Researcher: The target is a condensation domain-containing protein from Streptomycetaceae, and the binder is a nanobody.
Target sequence: MREARLVTAEITGIMTPTTYPLLPEALDSLWSALRFHPLRRPQWVWFERYLAGPCAERVVAERLNYAGPLSLPVVLPGGVQHLRIQWTAAEAGR
Starting nanobody, numbered sequentially along the chain: QVQLVETGGGLVQAGGSLRLSCAASGSTSSIFGIGWFRQAPGKEREFVATIIWGSGRLYYADSVKGRFTISRDNGKNMVYLQMHSLKPEDTAIYYCAARVGLGPIALENYDYWGQGTQVTVSS

Predicted structure:
């Protein structure tokens, strides 16, 4: 039986690491945490599409499956933060 | 400070329909989502449906999927729960709730609550 596939998401300095039972919940929380921060407009539009767009769930899931943990720079006036998404590891002891 | 007021509850026969409304007022700019929970006598309050402000995504409990529809009025802080094919087990007090927190969908992550509206489904 496959283990449940939880997802962990964070934004350094903005959103503490949090685990969700469904990927779209994590995406919703990431976007809600970001969308009122002072992102430059091209970055704001890009994150809106990536996290909250109609293809967001499929695109992010495929990316996580293909390439593992995701880390994206978030450029703010106070410095660069990092948005992170990963399948929560259900690693048994080795 | 968010205030939530539910309307639309009542008595309805099994197989019938009701529409619940939730009006949100106050400091609503930070709302992450608004949803509905329900509590039957002697049971714990349970999730029914929610709509997320930023993404517009809708979430439903398995027990109501296909029968209930949550929606939001554009430009207004109004959320609706359209209930169809009602069953006696849907009898409960229905609460509108708003969240500003970033955790998963769970009772403890909803920050503001209405007073509730009674829905009674008779056979």
């Amino acid at each position: 039986m496959r283990e449940a596939r939880l997802v962990t998401a964070e934004i350094t300095g903005i959103m503490t690491p949090t685990t969700y039972p469904l990927l779209p919940e994590a995406l919703d929380s990431l976007w809600s945490a970001l969308r009122f921060h002072p992102l430059r407009r091209p970055q704001w539009v890009w994150f809106e599409r990536y996290l909250a767009g109609p293809c967001a769930e499929r695109v992010v899931a495929e990316r996580l499956n293909y390439a593992g943990p995701l880390s994206l720079p978030v450029v703010l006036p106070g410095g660069v933060q990092h948005l992170r998404i990963q399948w929560t590891a259900a690693e048994a002891g080795r | 400070q968010v205030q939530l007021v539910e309307t639309g509850g009542g008595l309805v026969q099994a197989g019938g329909s009701l529409r619940l409304s939730c009006a949100a007022s106050g400091s609503t700019s930070s709302i992450f989502g608004i949803g509905w929970f329900r509590q039957a006598p002697g049971k714990e309050r349970e999730f029914v449906a929610t709509i997320i402000w930023g993404s517009g995504r809708l979430y439903y409990a398995d027990s109501v999927k296909g029968r209930f529809t949550i929606s939001r009025d554009n430009g207004k802080n109004m959320v609706y729960l359209q209930m169809h094919s009602l069953k006696p087990e849907d009898t409960a007090i229905y609460y509108c709730a708003a969240r500003v927190g970033l955790g998963p969908i769970a009772l403890e992550n909803y920050d503001y609550w209405g007073q509730g509206t009674q829905v009674t489904v008779s056979s």
Structures and binding effects alike come from computation, with an interface score rather than an experiment behind every effect described.

Researcher: The first step makes two changes: isoleucine 52 to histidine in CDR2, and isoleucine 105 to histidine in CDR3. Ile52 packs against the target's Asp28. Ile105 packs against the target's Glu25 and hydrogen-bonds to it through its own backbone. What happens?

Modeller: The pair scores far below the reference, which stays as the starting design. The model no longer settles on a trustworthy docked arrangement, so there are no new contacts to read. The two histidines arrive together, and nothing here says which one does the harm.

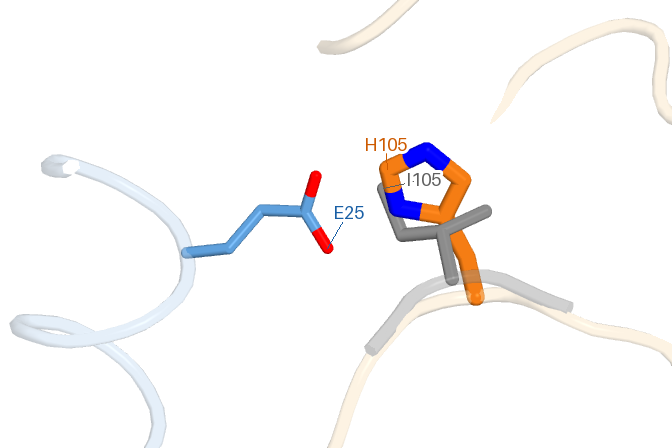
Isoleucine 105 to histidine, laid onto the earlier pose, with the old side chain gray, the new one orange and the target's Glu25 blue. Here and below, any dashes link polar atoms that lie close in one sampled model; the text follows the consensus of the predictions, so the two can differ.

Researcher: The next step stays in CDR2, with glycine 54 to alanine and serine 55 to tyrosine. Gly54 only grazes the target's Trp31 and Arg35, while Ser55 hydrogen-bonds to Asp28 and packs on Ala52. Does the larger residue at 55 help?

Modeller: It is predicted to be strongly damaging as part of this pair, and the reference is unchanged. Again no reliable placement emerges. Tyrosine is much bulkier than serine, so crowding beside Asp28 and Ala52 is a plausible cause, though the alanine may contribute.

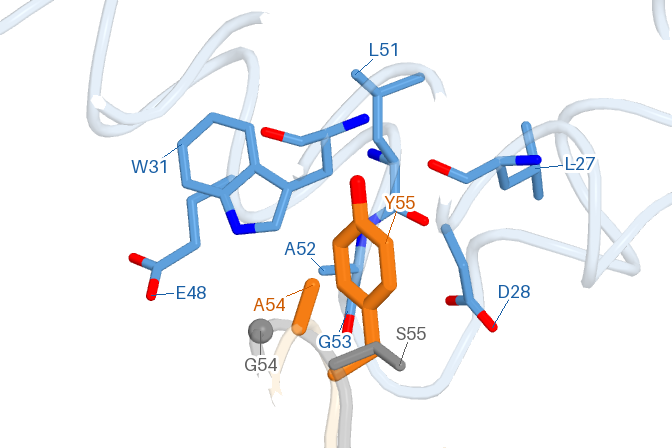
Serine 55 to tyrosine and glycine 54 to alanine, laid onto the earlier pose near the target's Asp28, Trp31 and Ala52.

Researcher: Now tyrosine 59 to lysine in CDR2, with leucine 102 to tyrosine in CDR3. Tyr59 packs on the target's Pro24 and Glu25, and its side chain hydrogen-bonds to their backbones and to Asp28. Leu102 packs on Met15, Ser29 and Ala33, and its backbone hydrogen-bonds to Tyr20 and Ser29.

Modeller: This combination underperforms the reference in silico by a wide margin, and the reference holds. The binding pose is too uncertain to assign contacts. Lysine lacks the aromatic ring that packs at 59, which may matter, but the change at 102 could be equally responsible.

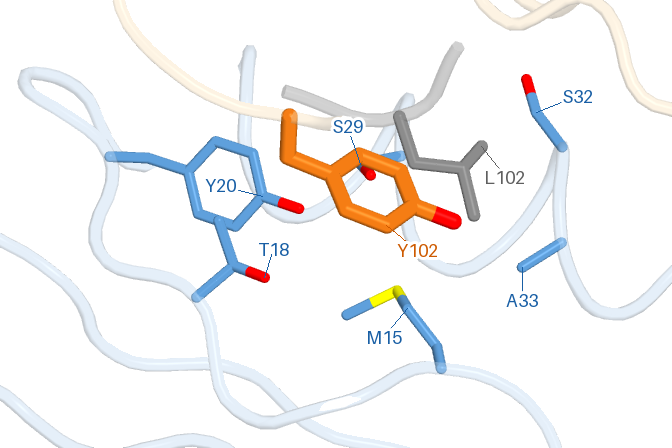
Leucine 102 to tyrosine, near the target's Met15, Tyr20, Ser29 and Ala33.

Researcher: What about serine 55 to histidine together with proline 104 to lysine? Ser55 has the Asp28 and Ala52 contacts already described, and Pro104, in CDR3, packs on the target's Tyr20.

Modeller: Binding is predicted to be severely impaired, so neither change is kept. No dependable interface is modelled. Histidine is larger than serine, and lysine puts a charge where a nonpolar ring meets Tyr20; either could plausibly be at fault.

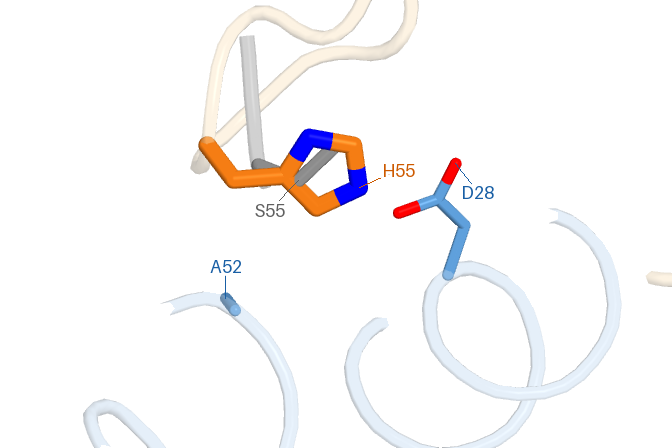
Serine 55 to histidine, laid onto the earlier pose beside the target's Asp28 and Ala52.

Researcher: This step has a single change, arginine 57 to tyrosine in CDR2. Arg57 forms a salt bridge with Asp28, packs on Pro24 and Asp28, and hydrogen-bonds through its side chain to the backbone of Leu51. Can an aromatic residue stand in?

Modeller: Not according to the prediction: the variant scores far below the reference, and arginine stays. The docked position is lost to uncertainty. Tyrosine has no positive charge with which to answer Asp28, which probably accounts for much of the drop.

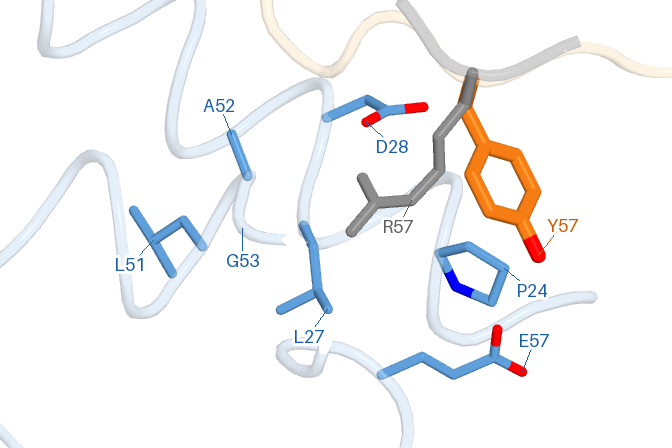
Arginine 57 to tyrosine, laid onto the earlier pose near the target's Pro24, Asp28 and Leu51.

Researcher: Position 52 returns, alone this time: isoleucine 52 to serine. The isoleucine's only target contact is packing on Asp28.

Modeller: This change is predicted to improve binding, and the design carrying Ser52 becomes the reference. Ser52 still packs on Asp28 and now hydrogen-bonds to it, while Phe32 in CDR1 gives up its packing on Asp28 and Ser29. A small polar side chain probably suits the acidic Asp28 better than a greasy one.

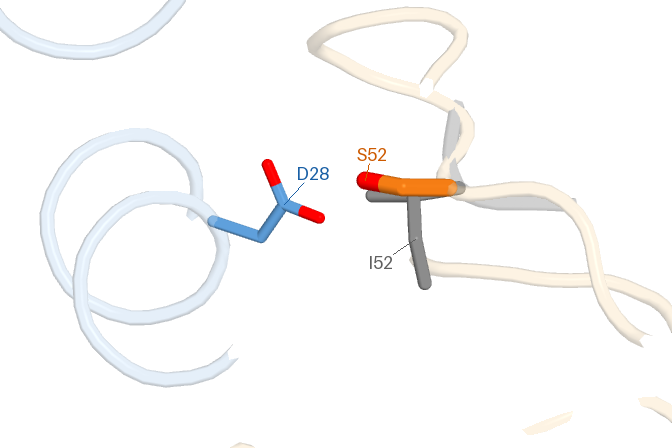
Isoleucine 52 to serine, beside the target's Asp28.

Researcher: Three changes go onto that design: isoleucine 34 to methionine in CDR1, tryptophan 53 to phenylalanine in CDR2, and glutamate 108 to serine in CDR3. None of the three original residues holds a steady contact with the target.

Modeller: The trio outperforms the reference in silico, and all three changes are carried forward. Yet Met34 and Ser108 still have no steady target contact, and Phe53 comes only marginally close to Arg35. The contacts don't explain the gain, nor can it be assigned to one change.

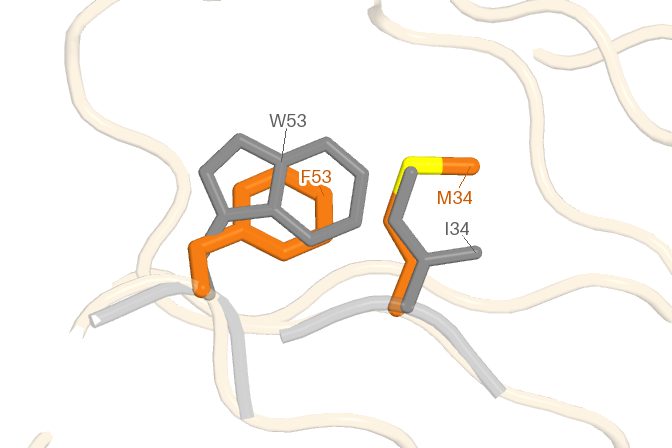
Tryptophan 53 to phenylalanine and isoleucine 34 to methionine, with no target residue close enough to be drawn.

Researcher: The next three are phenylalanine 32 to asparagine and glycine 33 to arginine, both in CDR1, and proline 104 to serine in CDR3. In the reference, Phe32 packs on the target's Ser32, Gly33 touches nothing steadily, and Pro104 packs on Tyr20 and Pro21.

Modeller: Together they score far below the reference, which is retained. The pose shifts. Asn32 keeps its packing on the target's Ser32 and gains a hydrogen bond to Arg35, Ser104 hydrogen-bonds to Tyr20, and Leu107 packs on Glu25. Against that, Ser52 loses its hydrogen bond to Asp28, Tyr59 its bond to the Glu25 backbone, and Leu102 its packing on Met15. The lost contacts may outweigh the new ones, but the culprit isn't isolated.

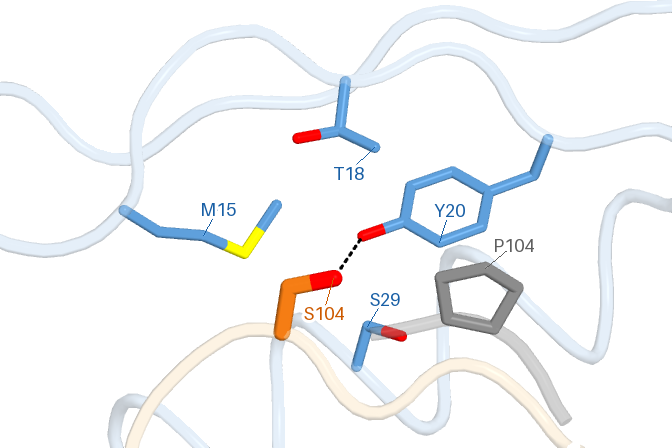
Proline 104 to serine, with the old binder laid onto the new pose, near the target's Met15, Tyr20 and Ser29.

Researcher: Does glycine 33 to arginine fare differently beside serine 29 to phenylalanine, also in CDR1? Neither original binder residue has a steady target contact.

Modeller: The pair is predicted to be highly damaging, and the reference remains. No arrangement is predicted with confidence. Both replacements are much larger than what they replace, so disruption of the loop is possible, but the contacts themselves offer no explanation.

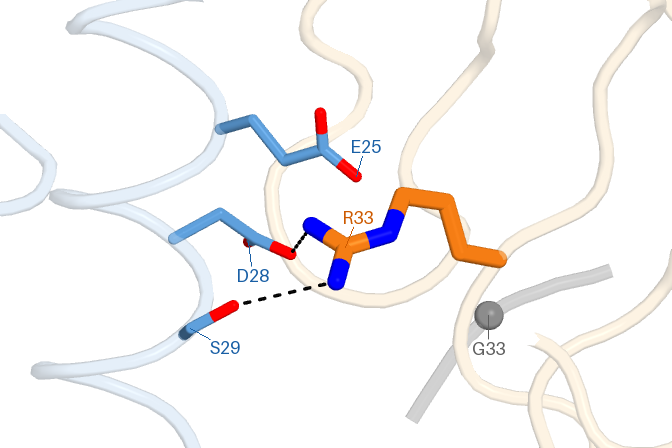
Glycine 33 to arginine, near the target's Glu25, Asp28 and Ser29.

Researcher: And glycine 33 to arginine with proline 104 to serine, leaving Phe32 in place? Pro104 still packs on Tyr20 and Pro21.

Modeller: A large predicted loss again, with no change to the reference. The interface can't be placed reliably. Swapping proline for serine removes nonpolar surface next to Tyr20, one possible reason, but this step alone doesn't separate the two changes.

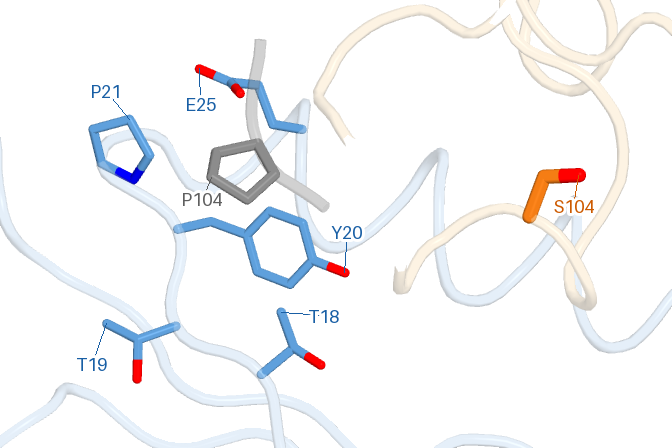
Proline 104 to serine, laid onto the earlier pose near the target's Tyr20, Pro21 and Glu25.

Researcher: Next come serine 52 to asparagine, tyrosine 59 to methionine and leucine 102 to threonine. Ser52 bonds to and packs on Asp28; Tyr59 and Leu102 have the same contacts as in the starting design.

Modeller: The triple scores below the reference, a clear loss, so none of it is kept. Asn52 packs on Asp28 but hydrogen-bonds to the target's Ser32 instead. Met59 packs only on Glu25, and Thr102 keeps its packing without the backbone hydrogen bonds. New bonds from Arg57 to the Pro24 backbone, and from the Gly103 backbone to Ser29, don't make up the difference. Methionine can't replace tyrosine's side-chain hydrogen bonds, a likely part of the cost.

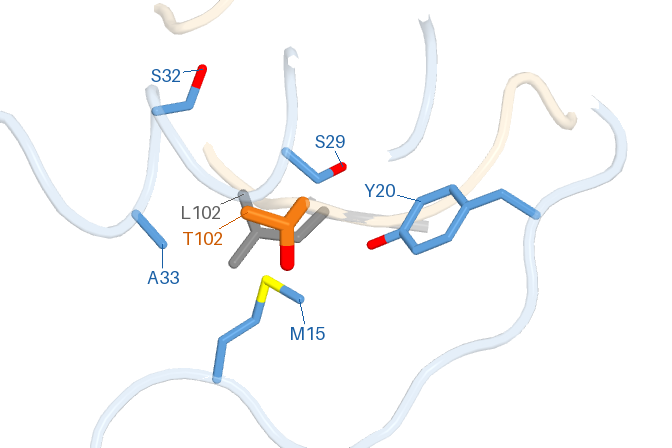
Leucine 102 to threonine, near the target's Met15, Tyr20, Ser29 and Ala33.

Researcher: Proline 104 to serine is now tried alone. What becomes of the packing on Tyr20 and Pro21?

Modeller: It can't be traced, because no trustworthy pose comes back. The single change scores far below the reference, and proline stays. Serine is smaller and polar, so losing nonpolar contact with Tyr20 and Pro21 is a reasonable explanation.

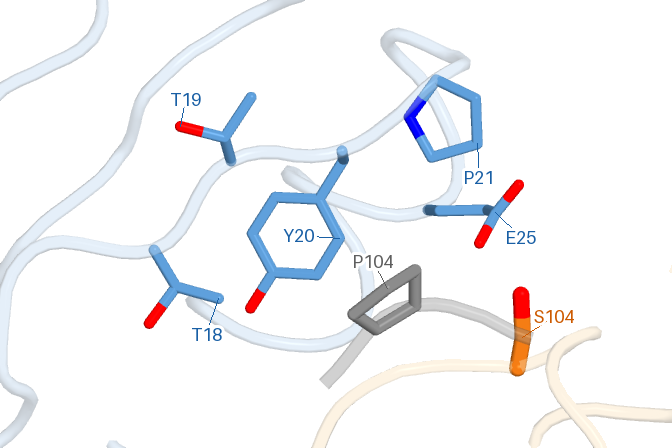
Proline 104 to serine as a single change, laid onto the earlier pose near the target's Tyr20 and Pro21.

Researcher: Glycine 33 to arginine also gets a step to itself. The glycine has no steady target contact to lose.

Modeller: Even so, the change is predicted to be severely damaging, and the reference keeps its glycine. The model can't commit to a binding position. A large charged side chain replaces none at all, which may disturb CDR1, though no contact shows how.

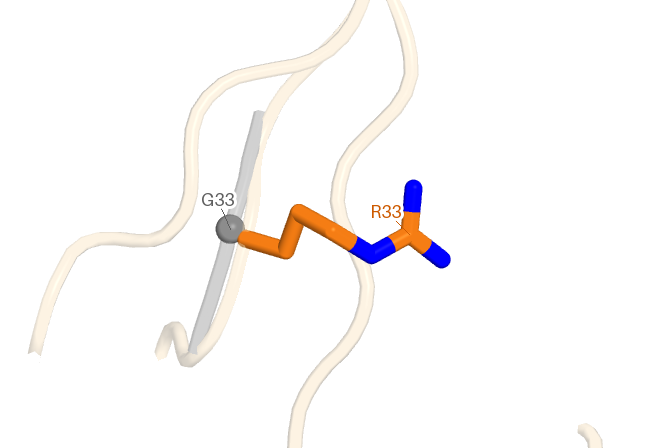
Glycine 33 to arginine as a single change, laid onto the earlier pose, with no target residue close enough to be drawn.

Researcher: Phenylalanine 32 to asparagine comes back, paired with valine 100 to isoleucine in CDR3. Phe32 packs on the target's Ser32, and Val100 has no steady contact.

Modeller: This pair scores above the reference and replaces it, so Asn32 and Ile100 are carried forward. Asn32 keeps the packing on Ser32 and adds a hydrogen bond to Arg35, something phenylalanine's side chain can't offer. Ile100 still touches nothing steadily. The backbones of Ile31 and Gly103 gain hydrogen bonds to Arg35 and Ser29, while Leu102's backbone loses its bonds to Tyr20 and Ser29. Asn32's polarity may help, but the pair isn't separated.

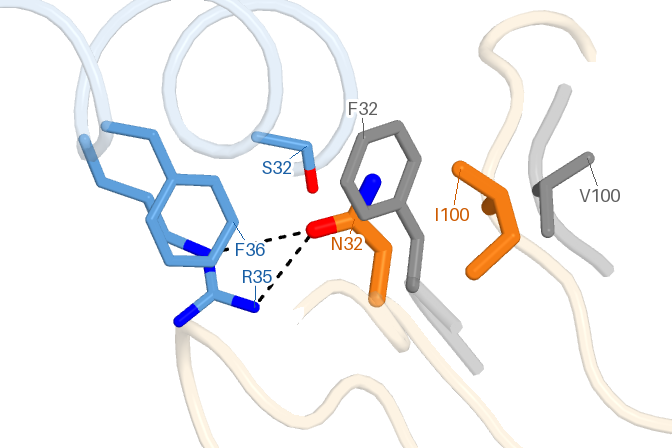
Phenylalanine 32 to asparagine and valine 100 to isoleucine, near the target's Ser32, Arg35 and Phe36.

Researcher: On that design, the changes are tyrosine 59 to lysine, glycine 103 to alanine and proline 104 to leucine. Tyr59 keeps its contacts with Pro24, Glu25 and Asp28, Gly103's backbone bonds to Ser29, and Pro104 packs on Tyr20.

Modeller: Predicted binding falls sharply, and the reference stands. No confident contacts can be listed. Losing tyrosine's ring at 59 could again contribute, but three changes at once leave the cause open.

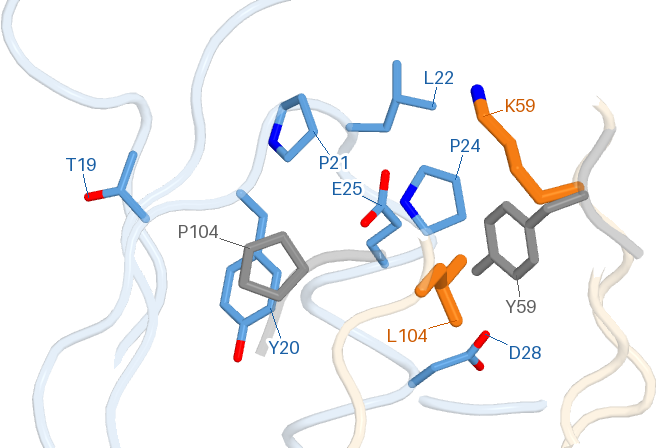
Tyrosine 59 to lysine and proline 104 to leucine, laid onto the earlier pose near the target's Tyr20, Pro24, Glu25 and Asp28.

Researcher: Last, leucine 102 to proline on its own. Leu102 now packs on the target's Met15, Ser29, Ser32 and Ala33.

Modeller: It is predicted to be tolerated, scoring about level with the reference, which is therefore kept. Pro102 retains the packing on Met15, Ser29 and Ala33 but not Ser32, and Gly54's backbone loses a hydrogen bond to Trp31. Proline is also nonpolar, which may be why so little changes.

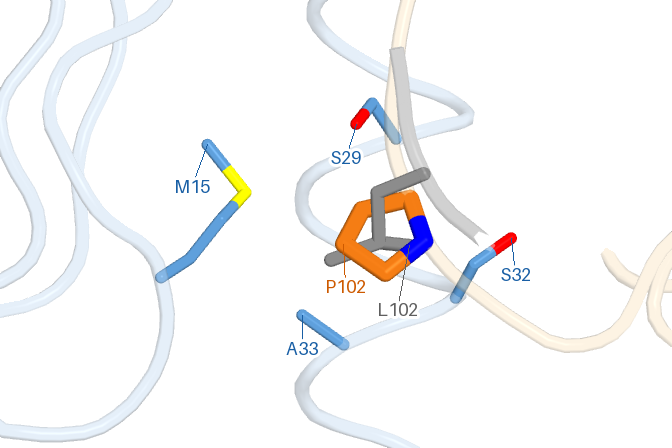
Leucine 102 to proline, near the target's Met15, Ser29, Ser32 and Ala33.

Researcher: Which design stands at the end?

Modeller: The one with Asn32, Met34, Ser52, Phe53, Ile100 and Ser108, predicted to be far better than the start.
Final nanobody: QVQLVETGGGLVQAGGSLRLSCAASGSTSSINGMGWFRQAPGKEREFVATISFGSGRLYYADSVKGRFTISRDNGKNMVYLQMHSLKPEDTAIYYCAARIGLGPIALSNYDYWGQGTQVTVSS

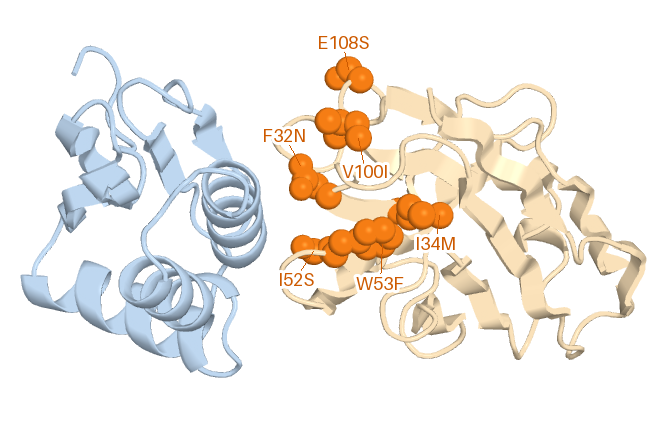
The whole final complex, with the target pale blue, the binder pale orange and the side chains that differ from the start as orange spheres.

Researcher: So what does this target want from a binder?

Modeller: The predictions favor a CDR2 built around the target's Asp28. Position 57 needs arginine's positive charge; tyrosine alone there is strongly damaging. Position 52 favors a small polar serine over isoleucine. Serine also looks best at 55, and tyrosine at 59, where it both packs and hydrogen-bonds, but their replacements were tested only in combinations.

In CDR3, keep proline at 104 against Tyr20, since serine alone is costly. Position 102 wants a nonpolar side chain: leucine and proline score alike, while tyrosine and threonine appear only in losing combinations. Ile105 bonds to Glu25 through its backbone and also packs there, so it is sensibly kept, with less certainty.

In CDR1, leave glycine at 33 and avoid arginine. Asparagine at 32 is promising for its bond to Arg35, though its benefit is never isolated. The changes at 34, 53, 100 and 108 come with gains that contacts don't explain, so they offer no firm chemical rule.